# Editing a nanobody against a bacterial DUF1902 protein

The target, a bacterial DUF1902 domain-containing protein: MNEVLFIRAEWDDEANVWVATSDDVPGLATEADSMEELSAKLRIMVPELLDANGYPDGVDVPYELLARKFFVAQRNAA

The starting nanobody: QVQLQESGGGLVQAGGSLRLSCAASGNTLAGSSMGWYRQAPGKEREFVAAITRHGTPAYADSVKGRFTISRDNAKNTVYLQMNSLKPEDTAVYYCASEYLDYWGQGTQVTVSS

Folding the sequences together gives this model.
Amino acid sequence: MNEVLFIRAEWDDEANVWVATSDDVPGLATEADSMEELSAKLRIMVPELLDANGYPDGVDVPYELLARKFFVAQRNAA
Amino acid sequence: QVQLQESGGGLVQAGGSLRLSCAASGNTLAGSSMGWYRQAPGKEREFVAAITRHGTPAYADSVKGRFTISRDNAKNTVYLQMNSLKPEDTAVYYCASEYLDYWGQGTQVTVSS
Repeated sequence: MNEVLFIRAEWDDEANVWVATSDDVPGLATEADSMEELSAKLRIMVPELLDANGYPDGVDVPYELLARKFFVAQRNAA
Repeated sequence: QVQLQESGGGLVQAGGSLRLSCAASGNTLAGSSMGWYRQAPGKEREFVAAITRHGTPAYADSVKGRFTISRDNAKNTVYLQMNSLKPEDTAVYYCASEYLDYWGQGTQVTVSS
């Protein structure tokens, strides 16, 4: 029983977009150029996907967006 | 307006393969994700597979390793390759737009033993 749904956002270096997927929200596969844009898309998409998968009407469902991006701090070679 | 048209359904024996197509017309969806859903008689609609604009796929557990989703953005078309089909895969298959606001009319897939 899952009280909070988890959505993972990972940065795709080739496409330069955030990619969001979730084991808790079946059908969630989307992209956005920024976390702000991704958050706005998810506010629309998550309710629609939950409805499509038969979640009960009229129940607010909390979800958490977790993002990962890898960086390397470059330093002088000598 | 976006119109979605599925094709490629049919009758196939268990263990066989089918390839479904979903063509979008009337407007382009090149910047959006697309998905496949299915509904068997007397059952709720369930997610099958989805793909992002850049080709990242997601699959339902029941079809992983047997189904492959792909897209051809130049043709505005999404494909679902279905291998190792089982009688449990019998359903009407629908394609849907990213926000689930556009759906095709569906194509019947029937898998006999």

Numbering is sequential along each chain, not by antibody convention. All structures and binding outcomes here are computed predictions, not measurements.

The site spans a strand, a helical surface and nearby loops. The nanobody's CDR1 and CDR2 meet the target's strand from Ala29 to Glu31, its CDR3 lies against helical residues from Lys41 to Leu49, and its framework Phe47 rests on target Pro26 and Gly27. Each mutant edits the nanobody and is compared with the incumbent, the best design so far.

## T56N, E98G and Y99R

Q: Do T56N, E98G and Y99R leave predicted binding unchanged?

A: No, it goes down. Asn56 adds a hydrogen bond to target Asp12, and Arg99 trades packing for a salt bridge with target Glu48. But glycine gives up Glu98's salt bridge to target Lys41 and hydrogen bond to Thr30, a plausible cost.

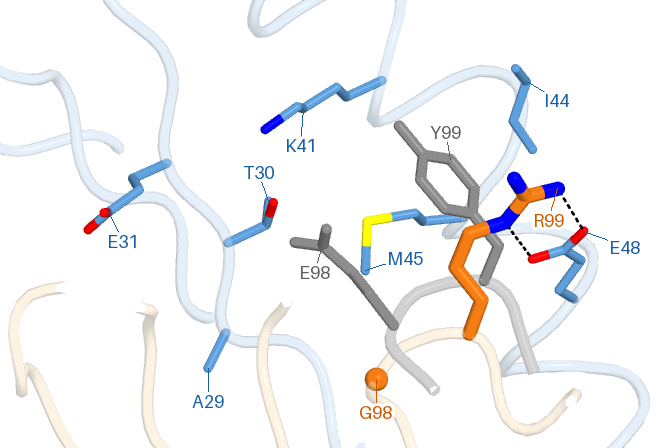
Y99R and E98G near target Thr30, Lys41 and Glu48, with old side chains gray, new ones orange and target residues blue. Here and below, any dashes link polar atoms that lie close in one sampled model; the text follows the consensus of the predictions, so the two can differ.

## S33L, R53N and Y99F

Q: Can you tell me whether S33L, R53N and Y99F damage the interface?

A: Yes, predicted binding suffers badly. Leu33 touches target Ala29 but cannot keep serine's hydrogen bond to its backbone. The binder's His54 also loses its backbone hydrogen bond to target Glu31. This mutant alone cannot assign blame.

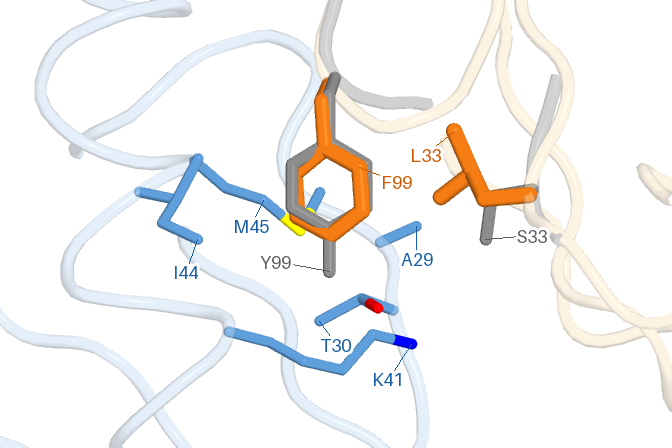
Y99F and S33L near target Ala29, Ile44 and Met45.

## L100M

Q: Which direction does predicted binding move with L100M?

A: It stays about flat. Methionine, similarly sized and hydrophobic, covers target Glu48 and Leu49 as leucine does. The incumbent keeps Leu100.

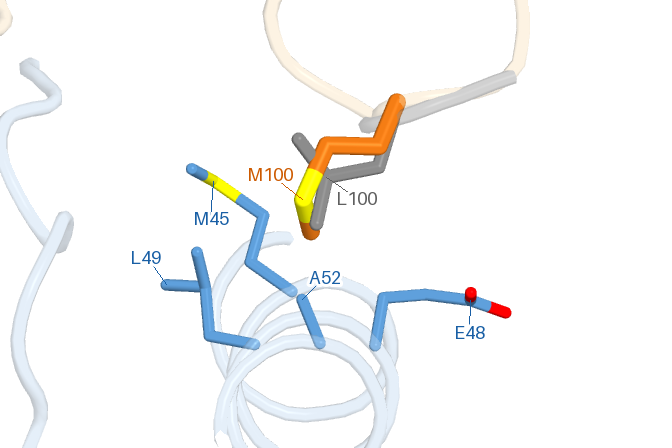
L100M beside target Glu48 and Leu49.

## S33T and T52Y

Q: I only have budget for predicted improvements. Do S33T and T52Y qualify?

A: They don't; predicted binding plunges, and no reliable pose emerges. The incumbent's Thr52 sits against target Ala29 through Glu31 and hydrogen-bonds to Glu31. Tyrosine may not fit there, though threonine's extra methyl at 33 could also interfere.

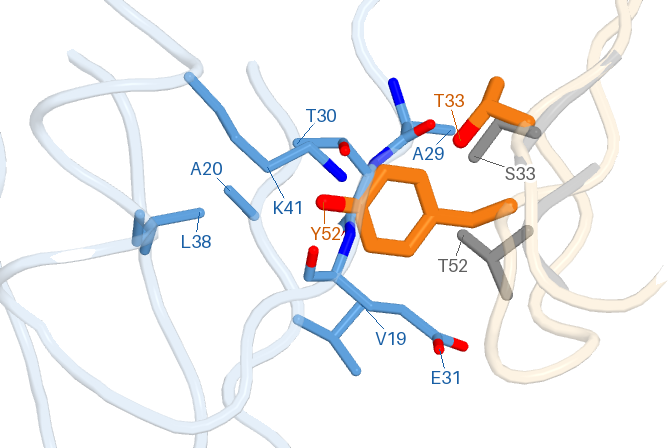
T52Y and S33T, laid onto the earlier design's pose, near target Ala29, Thr30 and Glu31.

## T56M, E98L and Y99F

Q: Are T56M, E98L and Y99F predicted to bind more strongly than the incumbent?

A: No, far more weakly, with no trustworthy placement. Leucine cannot replace Glu98's polar contacts with target Thr30 and Lys41, but the other edits may contribute.

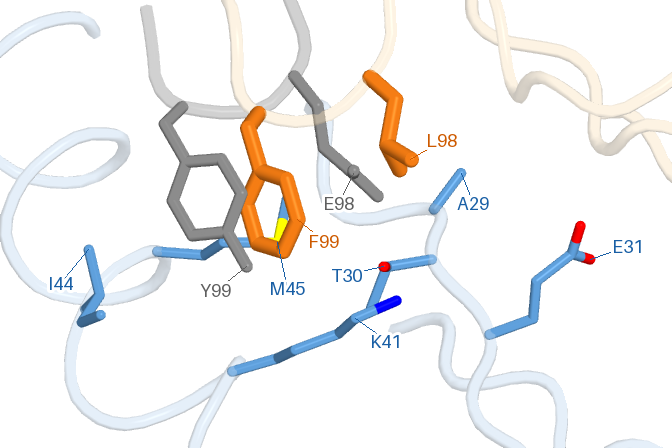
E98L and Y99F near target Thr30, Lys41 and Met45.

## Y99F

Q: Does Y99F alone leave predicted binding unchanged?

A: Yes, essentially. Phenylalanine keeps tyrosine's contacts with target Ile44 and Met45 and also touches Lys41, so the hydroxyl seems dispensable. Tyr99 stays.

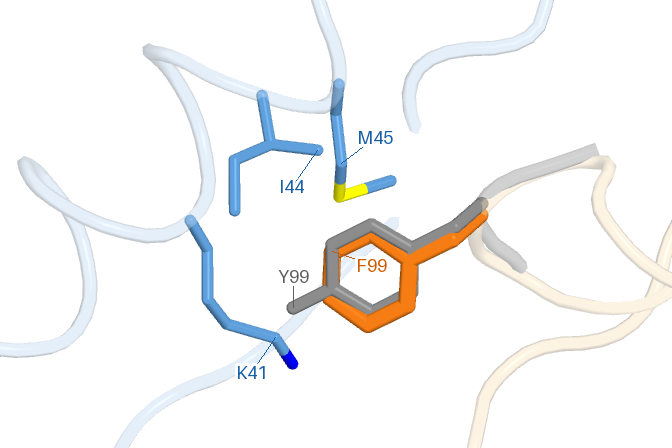
Y99F against target Lys41, Ile44 and Met45.

## R53N

Q: Does R53N damage the modelled interface?

A: No, it likely benefits binding, and this mutant becomes the incumbent. Arg53 only grazes target Glu31 despite their opposite charges, while the shorter asparagine hydrogen-bonds to it, which may help. With R53N and Y99F each harmless alone, S33L becomes the main suspect in their triple mutant.

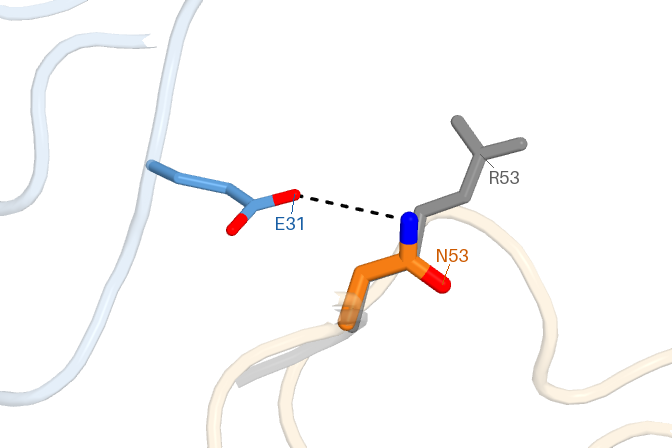
R53N beside target Glu31.

## L100F

Q: Which way does predicted binding move with L100F?

A: Downward. Phenylalanine meets the same target residues as leucine, Glu48 and Leu49, and the binder's Tyr99 gains contact with target Lys41. The contacts don't explain the decline.

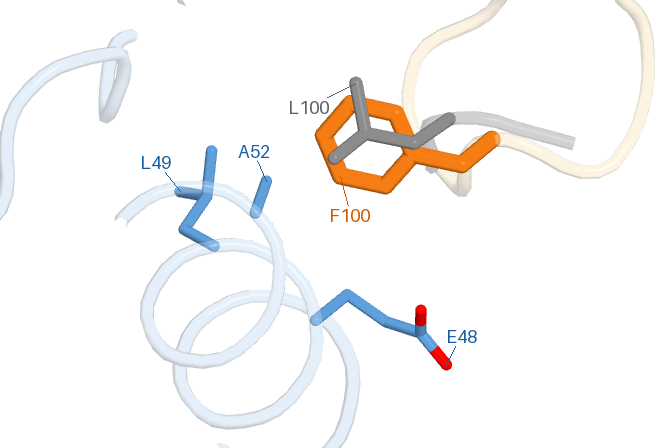
L100F near target Glu48, Leu49 and Ala52.

## N53W and E98L

Q: On a budget for predicted gains only, do N53W and E98L qualify?

A: They don't; predicted binding drops steeply. Trp53 loses the hydrogen bond to target Glu31, and Leu98 holds no lasting contact where glutamate engaged target Thr30, Lys41 and Met45. Losing that link to both strand and helix is probably costly.

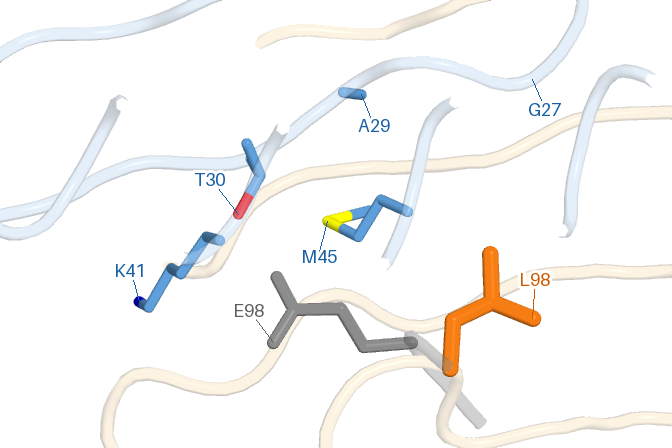
E98L near target Thr30, Lys41 and Met45.

## A58V and Y99H

Q: Do A58V and Y99H bring stronger predicted binding than the incumbent's?

A: Yes, and both carry forward. In CDR2, alanine hardly reaches the target, while the larger valine rests on its Thr21 and Ala29. In CDR3, histidine gives up target Ile44, keeps Met45 and hydrogen-bonds to Glu48. Either edit could supply the gain.

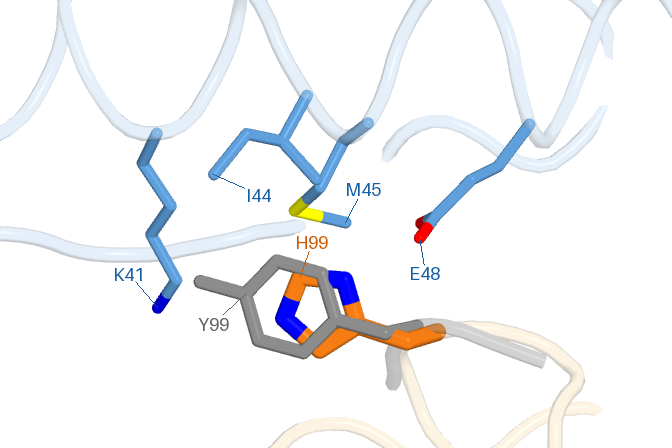
Y99H near target Ile44, Met45 and Glu48.

## H54K

Q: Does H54K leave predicted binding unchanged?

A: No, it falls sharply. Lysine keeps the backbone hydrogen bond to target Glu31, adds one to the backbone of Ala15 and touches Val17. It loses histidine's side-chain hydrogen bond to Glu31, however, which suggests that a well-placed ring matters more than positive charge.

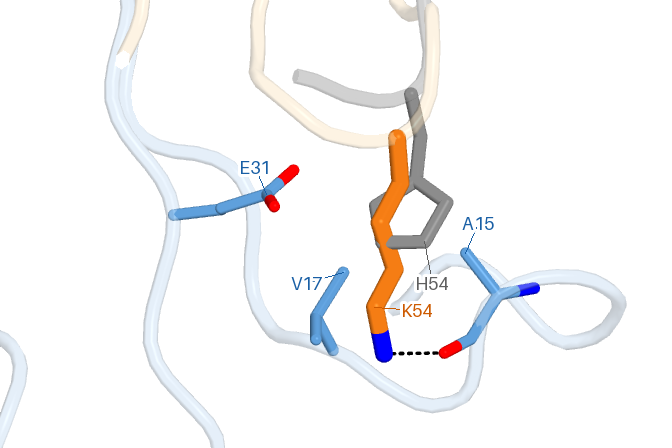
H54K among target Ala15, Val17 and Glu31.

## T52N, E98D and L100V

Q: Can you tell me whether T52N, E98D and L100V damage the interface?

A: Yes, predicted binding suffers severely, and the pose is uncertain. Aspartate keeps Glu98's charge but may be too short to span target Thr30 and Lys41. Asparagine reshapes position 52 against the strand, and valine shortens the reach toward target Leu49. Their effects cannot be separated.

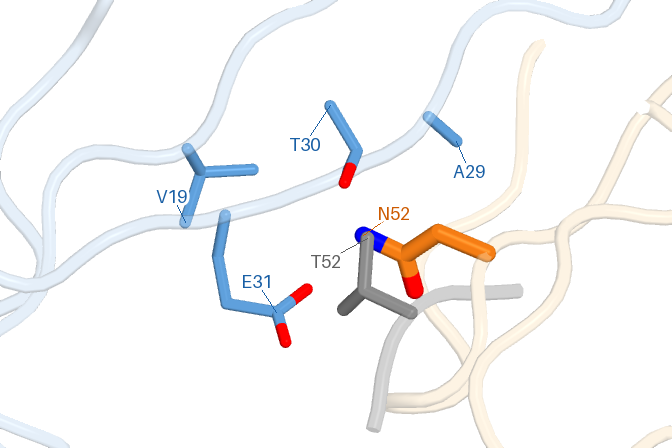
T52N near target Ala29, Thr30 and Glu31.

## S33A, G55E and E98M

Q: Where does predicted binding go with S33A, G55E and E98M?

A: Far downward, without a dependable pose. The edits remove the hydroxyl that binds target Ala29's backbone and the charge that pairs with target Lys41. Gly55 has no stable target contact, but replacing it could strain CDR2.

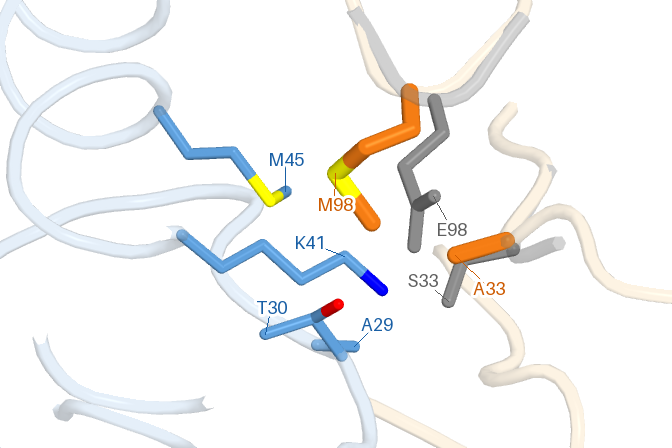
E98M and S33A, laid onto the earlier design's pose, near target Ala29, Thr30 and Lys41.

## M34I

Q: I can only pay for predicted improvements. Does M34I qualify?

A: It doesn't; predicted binding is about flat. Neither side chain consistently touches the target, as expected for a CDR1 position that usually faces the nanobody's core.

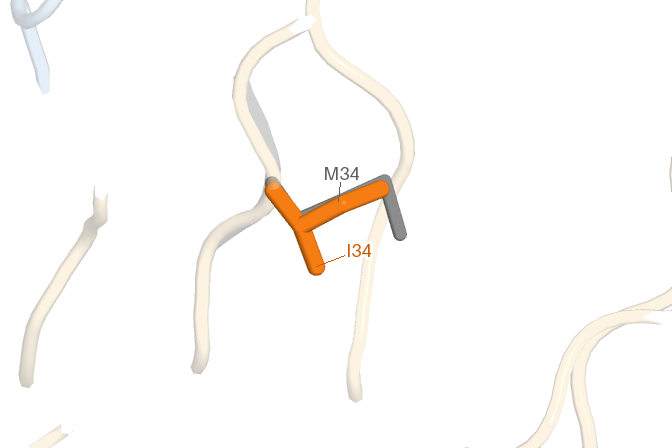
M34I, with no target residue close enough to draw.

## N53Y and L100F

Q: Do N53Y and L100F beat the incumbent's predicted binding?

A: No, they roughly match it, and neither is kept. In this incumbent, Asn53 only brushes target Glu31, as does tyrosine, so the earlier hydrogen bond looks optional. Leu100 now contacts only target Leu49; phenylalanine adds Glu48 and Ala52, without a net gain for the pair.

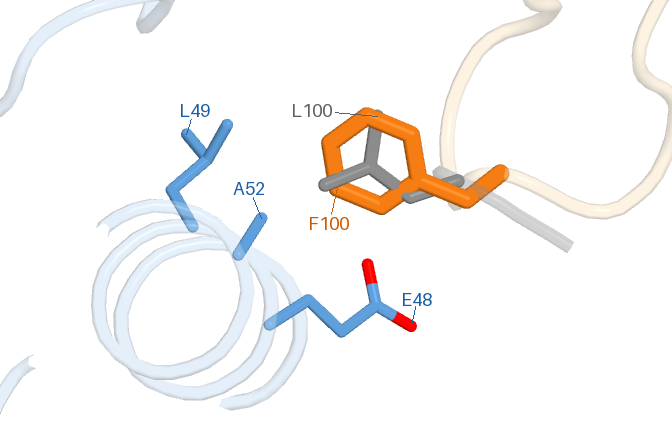
L100F beside target Glu48, Leu49 and Ala52.

## S33R, A50S and L100P

Q: Do S33R, A50S and L100P leave predicted binding unchanged?

A: No, it collapses, leaving no convincing pose. Arginine may be too large for Ser33's place against the target backbone, and proline could distort CDR3. The milder A50S, near target Gly27, cannot be judged separately.

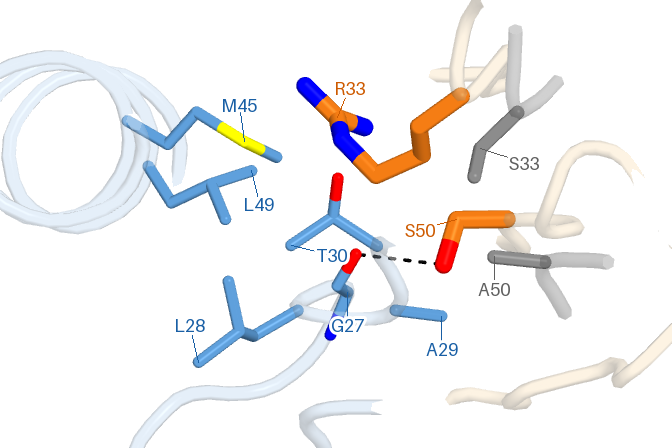
S33R and A50S near target Gly27, Leu28 and Ala29.

## H54D and L100I

Q: Do H54D and L100I damage the modelled interface?

A: Yes, binding likely suffers greatly, and no pose is credible. Aspartate replaces a hydrogen-bond partner of target Glu31 with a like charge. That seems a likelier cause than the conservative isoleucine swap, though neither is tested alone.

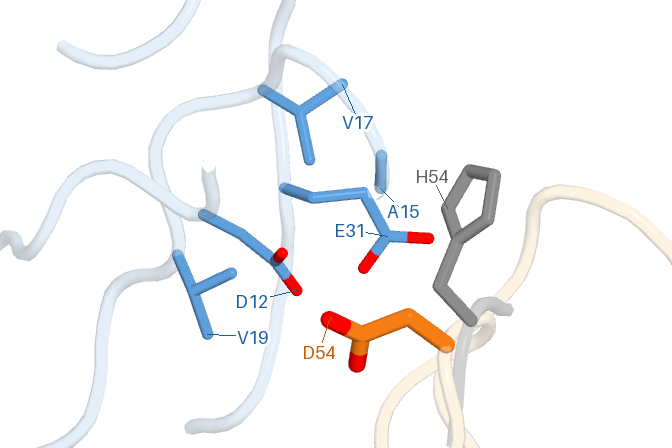
H54D near target Asp12, Ala15 and Glu31.

## N53D and V58I

Q: Which direction does predicted binding take with N53D and V58I?

A: Steeply downward. Ile58 keeps valine's contacts with target Thr21 and Ala29, while Asp53 puts a negative charge close to target Glu31. Repulsion is the natural inference, although isoleucine's added bulk could contribute.

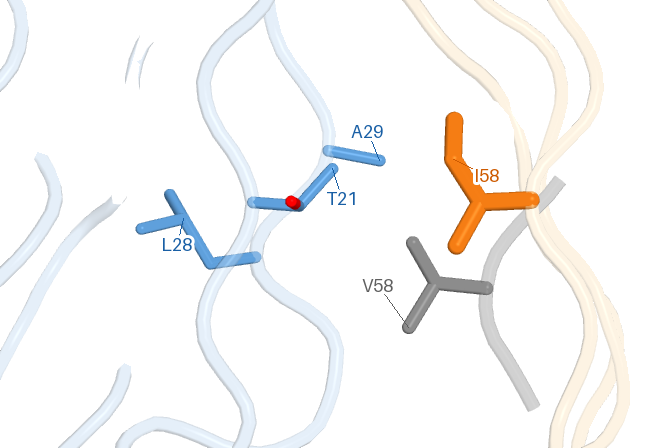
V58I near target Thr21, Leu28 and Ala29.

## A50T, N53Y and P57T

Q: With budget only for predicted gains, do A50T, N53Y and P57T qualify?

A: They qualify; predicted binding goes up, and all three are kept. Where Ala50 skims the target, threonine hydrogen-bonds to the backbone of its Gly27 and lies against Ala29. Tyr53 scarcely meets target Glu31, and position 57 has no persistent contact before or after. The contacts point to Thr50, but no mutant isolates it.

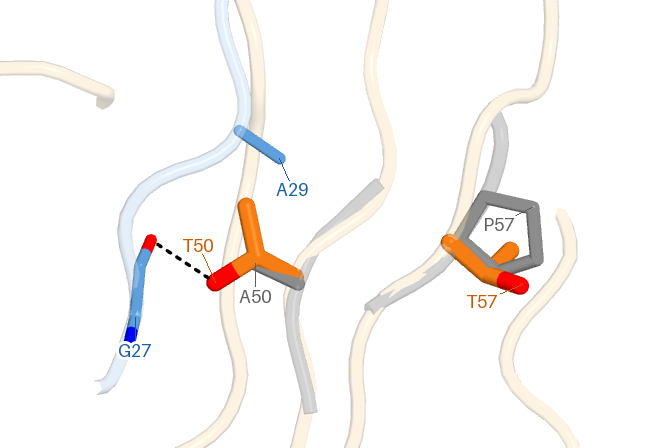
A50T and P57T near target Gly27 and Ala29.

## The resulting nanobody

The best design overall: QVQLQESGGGLVQAGGSLRLSCAASGNTLAGSSMGWYRQAPGKEREFVATITYHGTTVYADSVKGRFTISRDNAKNTVYLQMNSLKPEDTAVYYCASEHLDYWGQGTQVTVSS

It carries A50T, R53Y, P57T, A58V and Y99H. Its modelled interface is confident, and it is predicted to bind far better than the start.

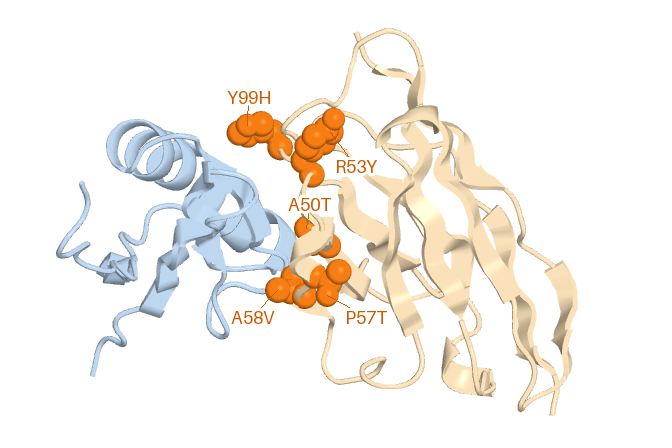
The final complex, with the target pale blue, the binder pale orange and side chains that differ from the start as orange spheres.

## What this target wants

Along the target's strand and adjoining loop, the predictions favor compact hydroxyl side chains: binder Ser33 and Thr50 for the backbone of target Ala29 and Gly27, and binder Thr52 for target Glu31. Binder His54 also grips Glu31, and even lysine substitutes poorly. The binder's Phe47, Thr56 and Val58 supply the surrounding packing.

On the helical side, they favor binder Glu98, which links target Thr30 to Lys41. Every mutant replacing it fares worse, though all carry other edits. Position 99 suits a ring against target Met45, with histidine also bonding to Glu48. Position 100 accepts leucine or methionine but is not among the final design's main contacts.

The predictions argue against bulk at binder positions 33 and 52, negative charge at 53 or 54 beside target Glu31, and shortening or neutralizing Glu98.